The site on this HNH endonuclease signature motif containing protein from Nocardioides posed a problem of mixed chemistry. Its strands exposed leucines and small side chains beside lysine and arginine, and the surrounding loops added histidines, prolines and an aspartate. A binder had to cover the nonpolar surface while providing partners for the polar groups it buried.

The target sequence: MGRVGTTHTPVTADTIRTWCGTADHLVIKPVIDLHDHIHVDAYEVPDRIKEHLTLRDHTCVFPWCTRPAQSCDTDHVHPFESGGETSTDNTAPLCRRHHRAKAHGRWKLTALSPGSYLWRTPHGLHLRRDHTGTTLLPTSGHT

The starting nanobody (VHH): EVQLVESGGGVVQPGGSLRLSCVASRIDYDLDVMAWYRQTPGNQRDWLATIIGGDIAYYADSVKGRFTVSRDNAKNTVYLQMNSLRPEDTALYYCRDKDNGYWGQGTLVTVSS

In silico complex, binder last:
Amino acid sequence: MGRVGTTHTPVTADTIRTWCGTADHLVIKPVIDLHDHIHVDAYEVPDRIKEHLTLRDHTCVFPWCTRPAQSCDTDHVHPFESGGETSTDNTAPLCRRHHRAKAHGRWKLTALSPGSYLWRTPHGLHLRRDHTGTTLLPTSGHT
Amino acid sequence: EVQLVESGGGVVQPGGSLRLSCVASRIDYDLDVMAWYRQTPGNQRDWLATIIGGDIAYYADSVKGRFTVSRDNAKNTVYLQMNSLRPEDTALYYCRDKDNGYWGQGTLVTVSS
């Protein structure tokens, strides 16, 4: 985060309390910068990444799924065992049912960009999932 | 084993253009979902663009309208066309296979004012 001239410093809860210290009924919510890329050198996904994903994705990222992200497993999009990072770029919320669908290899998940996902079905259909919902993409004729 | 190789980096004036290329070491390797990233010293890699197949592309807001990702299936090559370059575009640029997680070694782009 220490880039000169482009550094973003989130406003902390402590700073907000100082500014609003006379309020009787102040609700302070921490600011999470969704532009942050968070990475750790371990398999276990820290709470900071899970909180980031909850704000970024809101729900399970399987097509048309609405399970809240808080109720989901945190999936390594590219598996940790295969060299996948534990990072905000390589993790996404999946409910247990859809986590198993990916794990069994019948549905393939690829992260396209932060908060945007490509799902490939067992029958070759391509579906994009993002904050606007799920969209069927044209089938590519690659050979 | 597969290696991704970027090329086309160099030094360019502000407002200039460069085209980066990314190829796989094996001709039969499928470059289905490919992305471009960049990294400045002391910072994490920033996502720039993703291409699915030959023509479906997504861009980060910071480069939308200036950068174009494309693919030539006959050459099995993914390109990043960078136009209207700015000093803040100076970085090491990487391509990545999004399905298998492979990274290239990077190609340096320097935009000097």

Both chains were numbered sequentially, without an antibody numbering scheme. All structures and effects came from computation and interface scoring, not from experiment.

In the starting model, the binder's Trp47, Thr50, Ile52 and Tyr58 gathered around target Leu112, while its Asp32 and Asp99 formed salt bridges with target Arg120. Each mutant was compared with the parent sequence, meaning the best design at that point.

Y58R in CDR2 was inferior by the score and was not kept. Tyr58 had rested against target Leu112 and Arg128 and hydrogen-bonded to the latter, whereas the mutant could not be docked reliably. Arginine probably covered the leucine less well and brought a positive charge close to another.

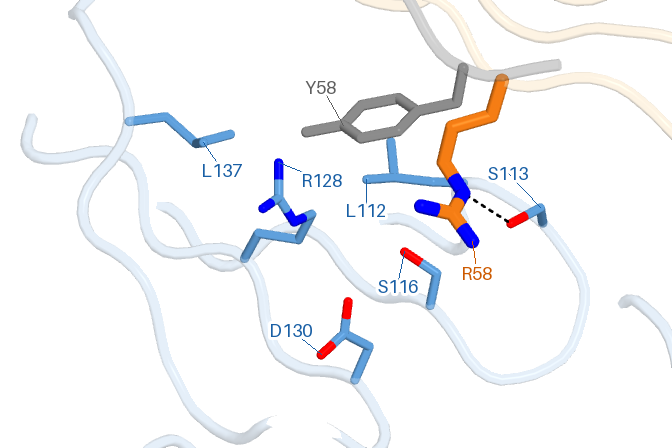
Y58R near target Leu112 and Arg128, with the old side chain gray, the new one orange and target residues blue. Only one of the repeated predictions is pictured each time, with dashes for its possible hydrogen bonds; some don't hold up in repeat predictions, and the text doesn't count them.

With L31E in CDR1, predicted affinity rose, and this mutant became the parent sequence. Neither leucine nor glutamate held a consistent contact with the target, so direct contacts did not explain the gain. The binder shifted, bringing its framework Tyr37 into a hydrogen bond with the backbone of target Leu112 and drawing its Val33 away from target Thr110.

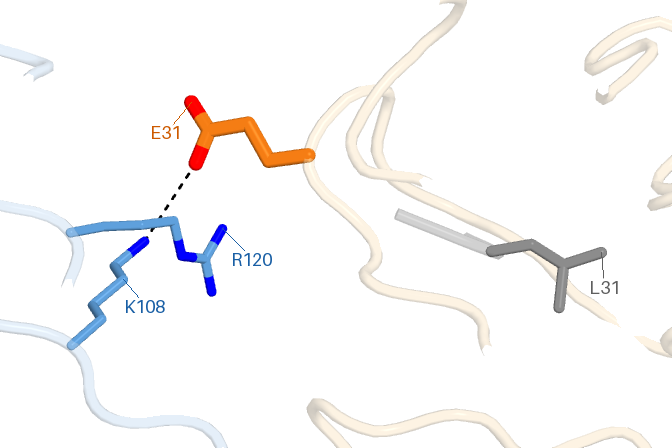
L31E with target Lys108 and Arg120, the old binder superimposed on the new pose.

G53Y in CDR2 was superior by the score and was carried forward. Glycine had made no lasting contact, but tyrosine lay against target His126, Pro138 and Ser140 and hydrogen-bonded to His126 and the Pro138 backbone. A broad ring with a polar tip appeared to suit this partly polar patch. The binder shifted again, restoring its Val33 contact and giving up its Tyr37 bond to target Leu112.

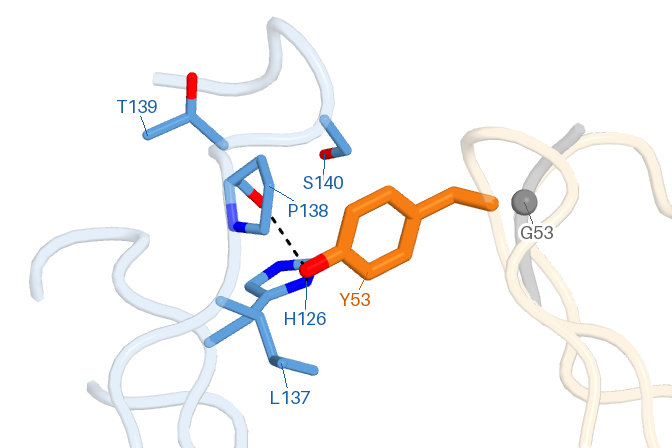
G53Y with target His126, Pro138 and Ser140, the old binder superimposed on the new pose.

K98R in CDR3 left predicted affinity essentially unchanged and was not adopted. Lysine had hydrogen-bonded to the backbone of target Ala111. Arginine leaned on that alanine and reached target Asp89, making a salt bridge and a backbone hydrogen bond. The binder's Tyr53 meanwhile lost its bond to target Pro138, which may have offset the new pairing.

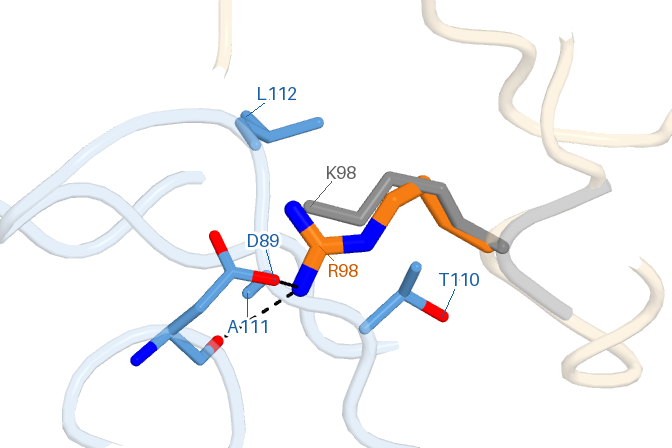
K98R with target Asp89 and Ala111.

Predicted affinity fell sharply with V33T/Y53E/N100Q, which gave no dependable complex and was discarded. In the parent sequence, Val33 had covered target Thr110 and Leu112, Tyr53 had occupied the patch by target His126, and Asn100 had only grazed target His78. Adding polarity beside the leucine and removing the ring were both plausible costs, but they could not be separated.

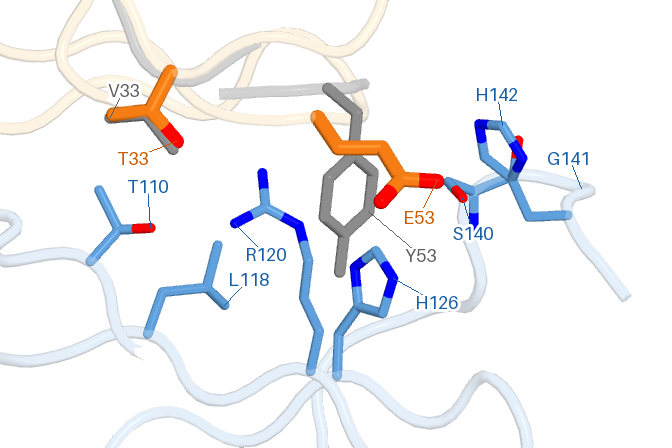
Y53E and V33T with target Thr110, His126 and Ser140, the mutant superimposed on the earlier design's pose.

Y53S was inferior by the score, so tyrosine stayed. Serine only brushed target His126 and lost the ring's contacts with target Pro138 and Ser140. The binder's Glu31 also lost a backbone hydrogen bond that it had by then formed with target Arg120. New contacts from binder Trp47, Ile52 and Ile56 did not compensate. A hydroxyl evidently needed the ring's reach and surface to be useful here.

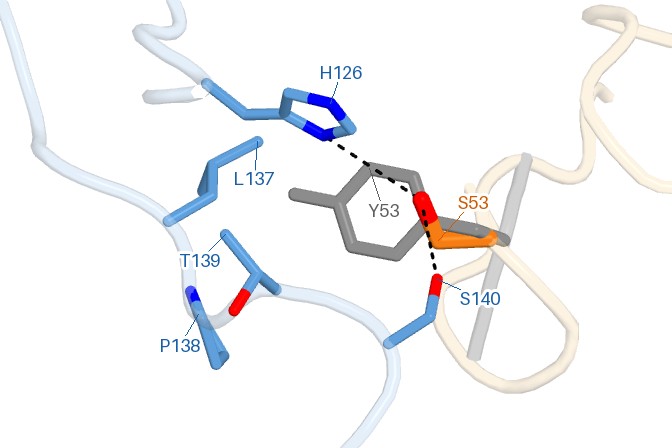
Y53S with target His126, Pro138 and Ser140.

I56V/K98Y/D99Y/G101Y scored far below the parent sequence and was rejected, with no trustworthy binding mode. Ile56 and Gly101 had made little or no contact. Lys98, however, had bonded to the target backbone, and Asp99 had touched target Lys108, hydrogen-bonded to Thr110 and paired with Arg120. Exchanging these charges for bulky rings probably disrupted the polar network, though no single substitution could be blamed.

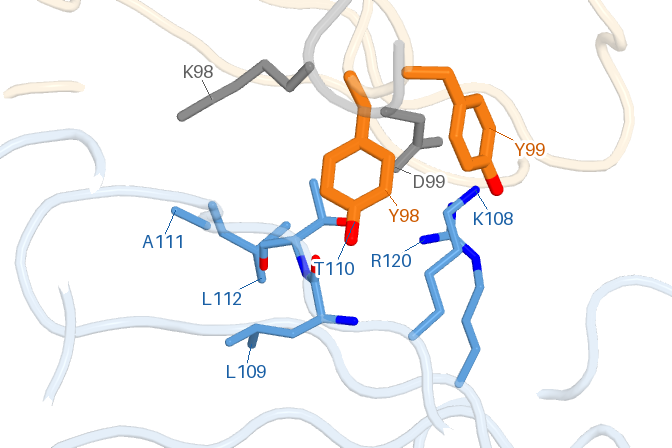
K98Y and D99Y with target Lys108, Thr110, Ala111 and Arg120, the mutant superimposed on the earlier design's pose.

For E31S/Y53S/I56L/K98N, predicted affinity dropped steeply, and the parent sequence stood. In a shifted pose, neither serine engaged the target, forfeiting Glu31's contacts with target Arg120 and His142 and all those of Tyr53. Leu56 skimmed target His126 and Pro138, while Asn98 touched target Thr110 without lysine's backbone bond. A salt bridge from binder Asp32 to target Arg120 returned but did not rescue the mutant. Y53S had been milder alone, suggesting that the other substitutions added to the loss.

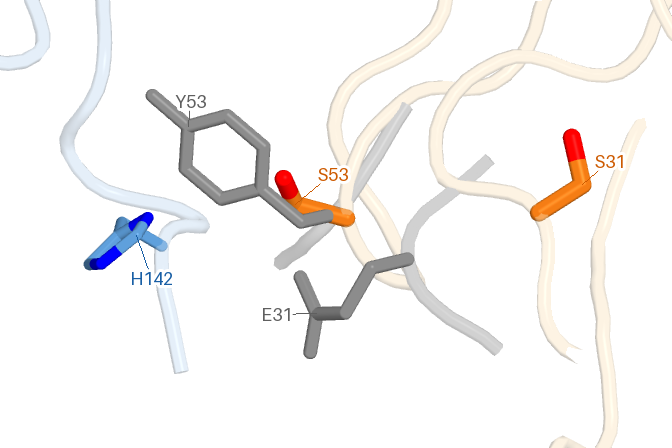
Y53S and E31S with target His142, the old binder superimposed on the new pose.

E31D/Y58W/K98W/D99T was markedly inferior by the score and was set aside. Its placement was too uncertain to assign contacts. All four original residues had touched the target, including Tyr58 at target Leu112 and Arg128. Threonine could not reproduce Asp99's salt bridge to target Arg120, and tryptophan was much bulkier than Lys98, but the individual costs remained unknown.

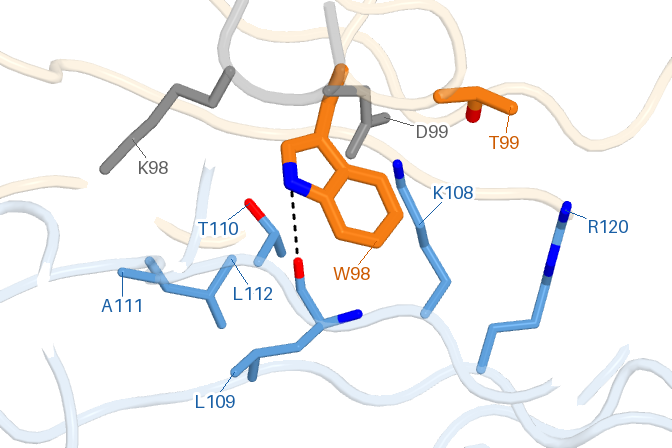
K98W and D99T with target Lys108, Thr110, Ala111 and Arg120.

Predicted affinity rose with I52L/G54P/K98R, the next parent sequence. Ile52 had by then made only glancing contact with target Leu112 and Leu137, whereas Leu52 settled against target Leu112 and Leu118. Arg98 again paired with target Asp89, and binder Tyr58 gained contact with target Ser113. Pro54, like glycine, stayed off the target, though it may have stiffened CDR2. Since K98R alone had been neutral, the gain probably involved the CDR2 substitutions or the combination.

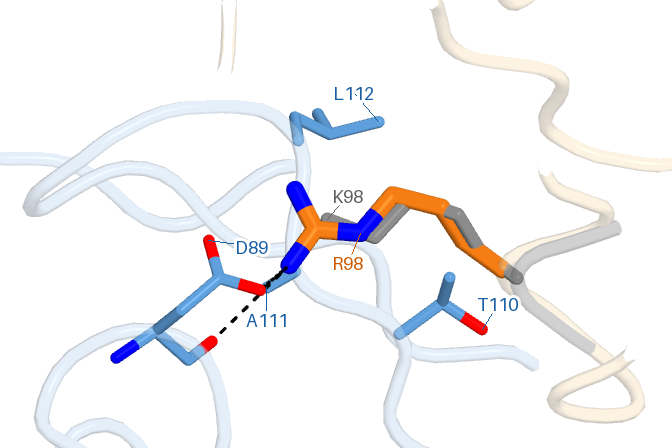
K98R with target Asp89, Thr110 and Ala111.

V33D/T50Y/Y58P/R98K brought a large fall in predicted affinity, yielded no credible complex and was dropped. Val33, Thr50 and Tyr58 had all contacted target Leu112, with Thr50 also hydrogen-bonding to its backbone. Introducing a charge, a large ring and a proline around that leucine probably spoiled the fit. The return to lysine, which earlier parent sequences had tolerated, was a less likely cause.

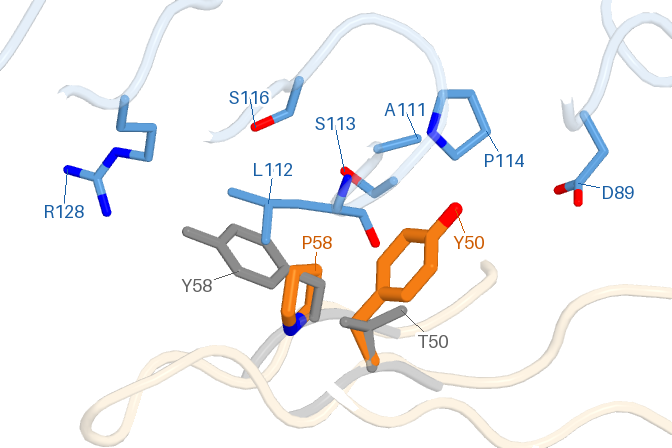
Y58P and T50Y with target Leu112, Ser113 and Arg128, the mutant superimposed on the earlier design's pose.

L52I/D99E/G101Q was much inferior by the score and was not retained. Ile52 touched the same two target leucines as Leu52. Glu99 preserved the bonds to target Thr110 and Arg120, losing the Lys108 contact but adding a backbone hydrogen bond to His78, which binder Gln101 also pressed against. Elsewhere, binder Glu31, Gln44 and Tyr53 lost contacts with target Arg120, His39 and His126, respectively. Longer CDR3 side chains may have disturbed the wider fit despite preserving the salt bridge.

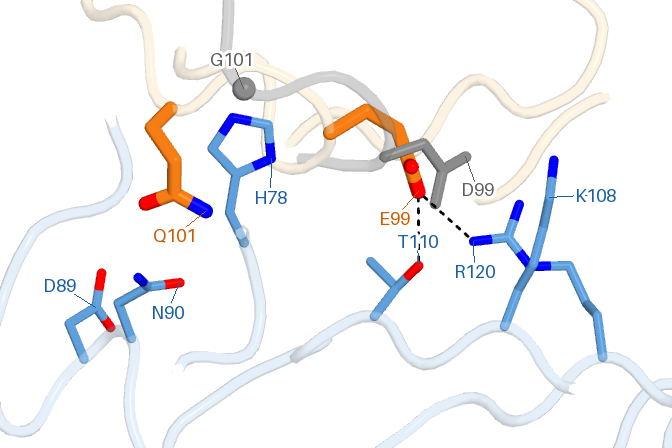
D99E and G101Q with target His78, Lys108, Thr110 and Arg120.

I56Q in CDR2 was about level by the score, so isoleucine remained. Glutamine turned a marginal contact with target Arg128 into a hydrogen bond, but binder Tyr53 lost its packing against target Pro138 and binder Asp99 its contact with target Lys108. Those losses, or the cost of stripping water from the amide, may have cancelled the benefit.

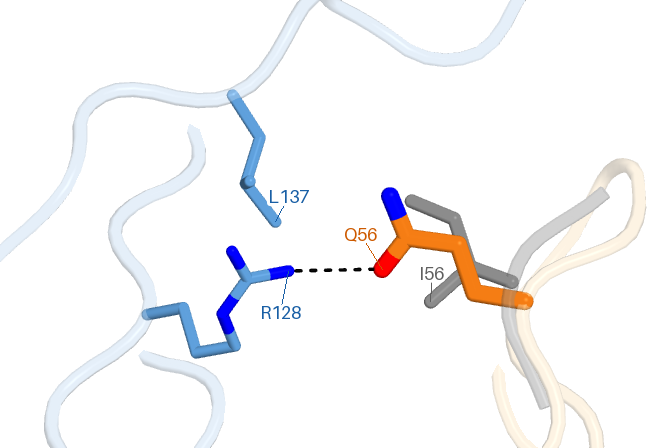
I56Q with target Arg128 and Leu137.

Predicted affinity fell heavily with R96S in CDR3, which was rejected. Arg96 had formed a salt bridge with target Asp89. Serine made no persistent contact, and the binder adopted a different pose. This single substitution suggested that the charge pair helped orient the whole nanobody, a role that the nearby Arg98 did not fill on its own.

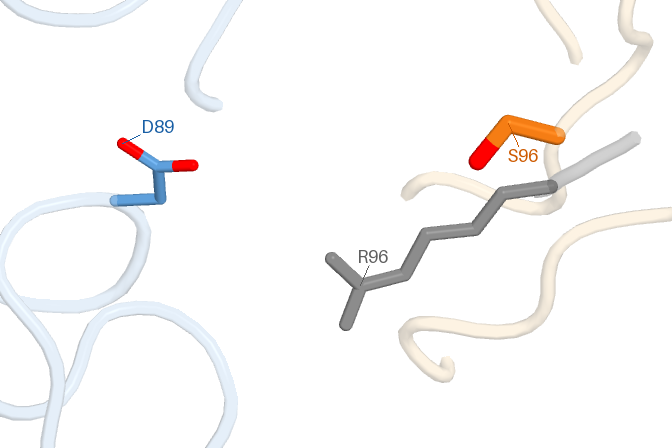
R96S with target Asp89.

Y29S/D32R/D55S/A57I was superior by the score and became the parent sequence. None of the new CDR1 and CDR2 side chains engaged the target consistently, and of the old ones only Asp32 had faintly touched target Arg120. Instead, binder Glu31 gained a hydrogen bond to the backbone of target Gly141, and binder Tyr53 gained backbone partners at target Thr139 and Ser140. The benefit seemed indirect, perhaps through loop shape, and could not be assigned to one substitution.

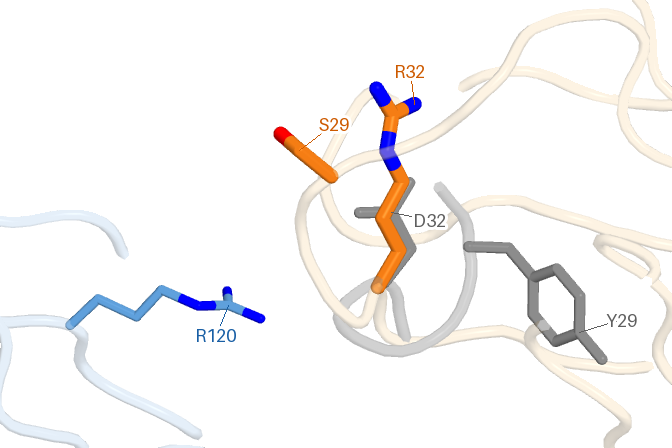
D32R and Y29S with target Arg120.

G101L in CDR3 lowered predicted affinity greatly and was not kept. Leucine lay against target His78 and Gly84, where glycine had scarcely reached His78. Binder Glu31 gained contact with target His126 but lost its bond to Gly141, and binder Tyr53 lost contacts with target Thr139 and Gly141. Added bulk or lost backbone freedom may have displaced the other loops, consistent with the poor results of the mutants carrying tyrosine or glutamine here.

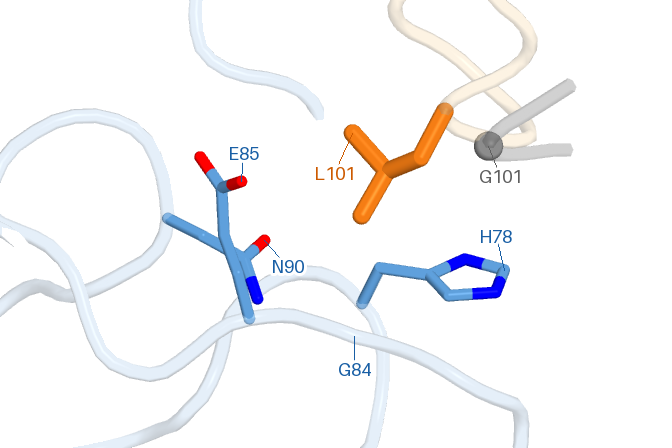
G101L with target His78 and Gly84.

R98F was far inferior by the score, and arginine was retained. No reliable complex was obtained. Phenylalanine could supply neither the salt bridge nor the backbone hydrogen bond that Arg98 had made with target Asp89. Because lysine had served about as well as arginine, the position appeared to favor a long, flexible, positively charged side chain.

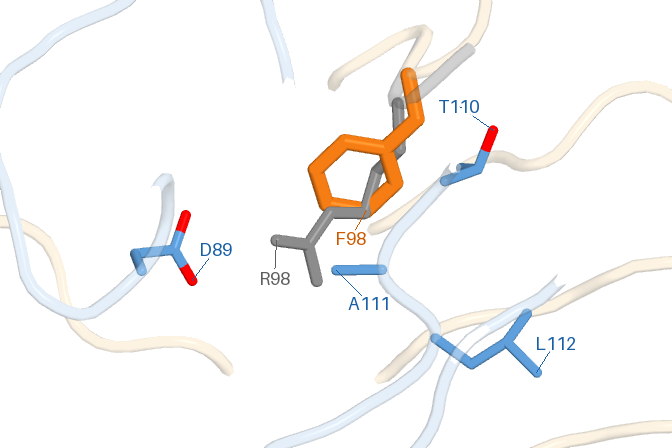
R98F with target Asp89 and Ala111, the mutant superimposed on the earlier design's pose.

With I56P/R98H/D99R, predicted affinity fell far, the binding mode was unresolved, and the parent sequence stayed. Ile56 had rested on target Leu137. Histidine was shorter than Arg98 and probably too weakly charged to replace it at target Asp89, while Arg99 put a positive charge where aspartate had met target Lys108 and Arg120. Repulsion was plausible, although the three effects were not isolated.

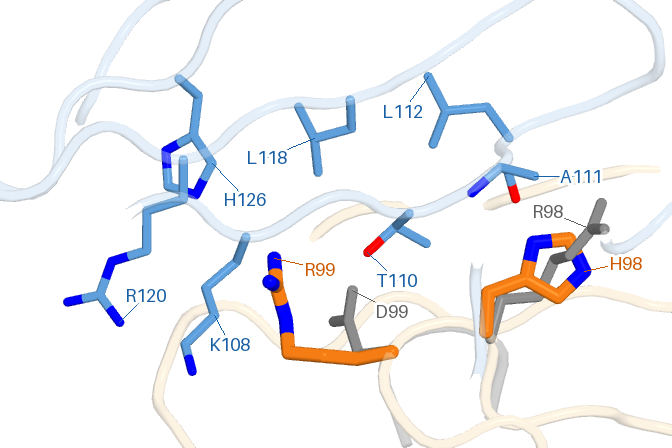
R98H and D99R with target Lys108, Thr110, Ala111 and Arg120.

The best design overall carried Y29S/L31E/D32R/I52L/G53Y/G54P/D55S/A57I/K98R. It was far superior to the starting nanobody by the score, and its interface was predicted with confidence.

Its sequence: EVQLVESGGGVVQPGGSLRLSCVASRIDSDERVMAWYRQTPGNQRDWLATILYPSIIYYADSVKGRFTVSRDNAKNTVYLQMNSLRPEDTALYYCRDRDNGYWGQGTLVTVSS

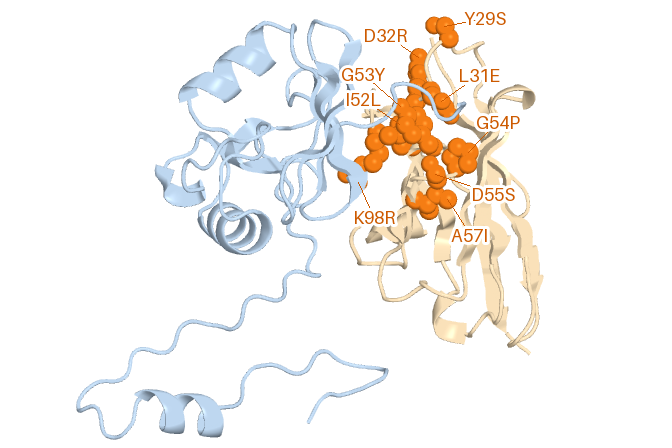
The whole final complex, with the target pale blue, the binder pale orange and the side chains that differed from the start as orange spheres.

The predictions favored a largely nonpolar center with specific polar contacts around it. Binder Val33, Trp47, Thr50, Leu52 and Tyr58 covered the target surface around Leu112, Pro114 and Leu118, with Thr50 bonding to the strand backbone. Tyrosine at binder position 53 was preferred to glycine or serine, spanning target His126 and the loop from Pro138 to Gly141. Glutamate at binder position 31 was preferred to leucine and eventually reached the same loop.

In CDR3, the predictions favored arginine at 96 facing target Asp89, arginine or lysine at 98, and glycine at 101. Aspartate at 99 met target Thr110 and Arg120, and every mutant replacing it fared much worse, though always alongside other substitutions. The clearest things to avoid were arginine at binder position 58, serine at 53 or 96, phenylalanine at 98 and leucine at 101. New local contacts were no guarantee of higher predicted affinity when they came with losses elsewhere in the interface.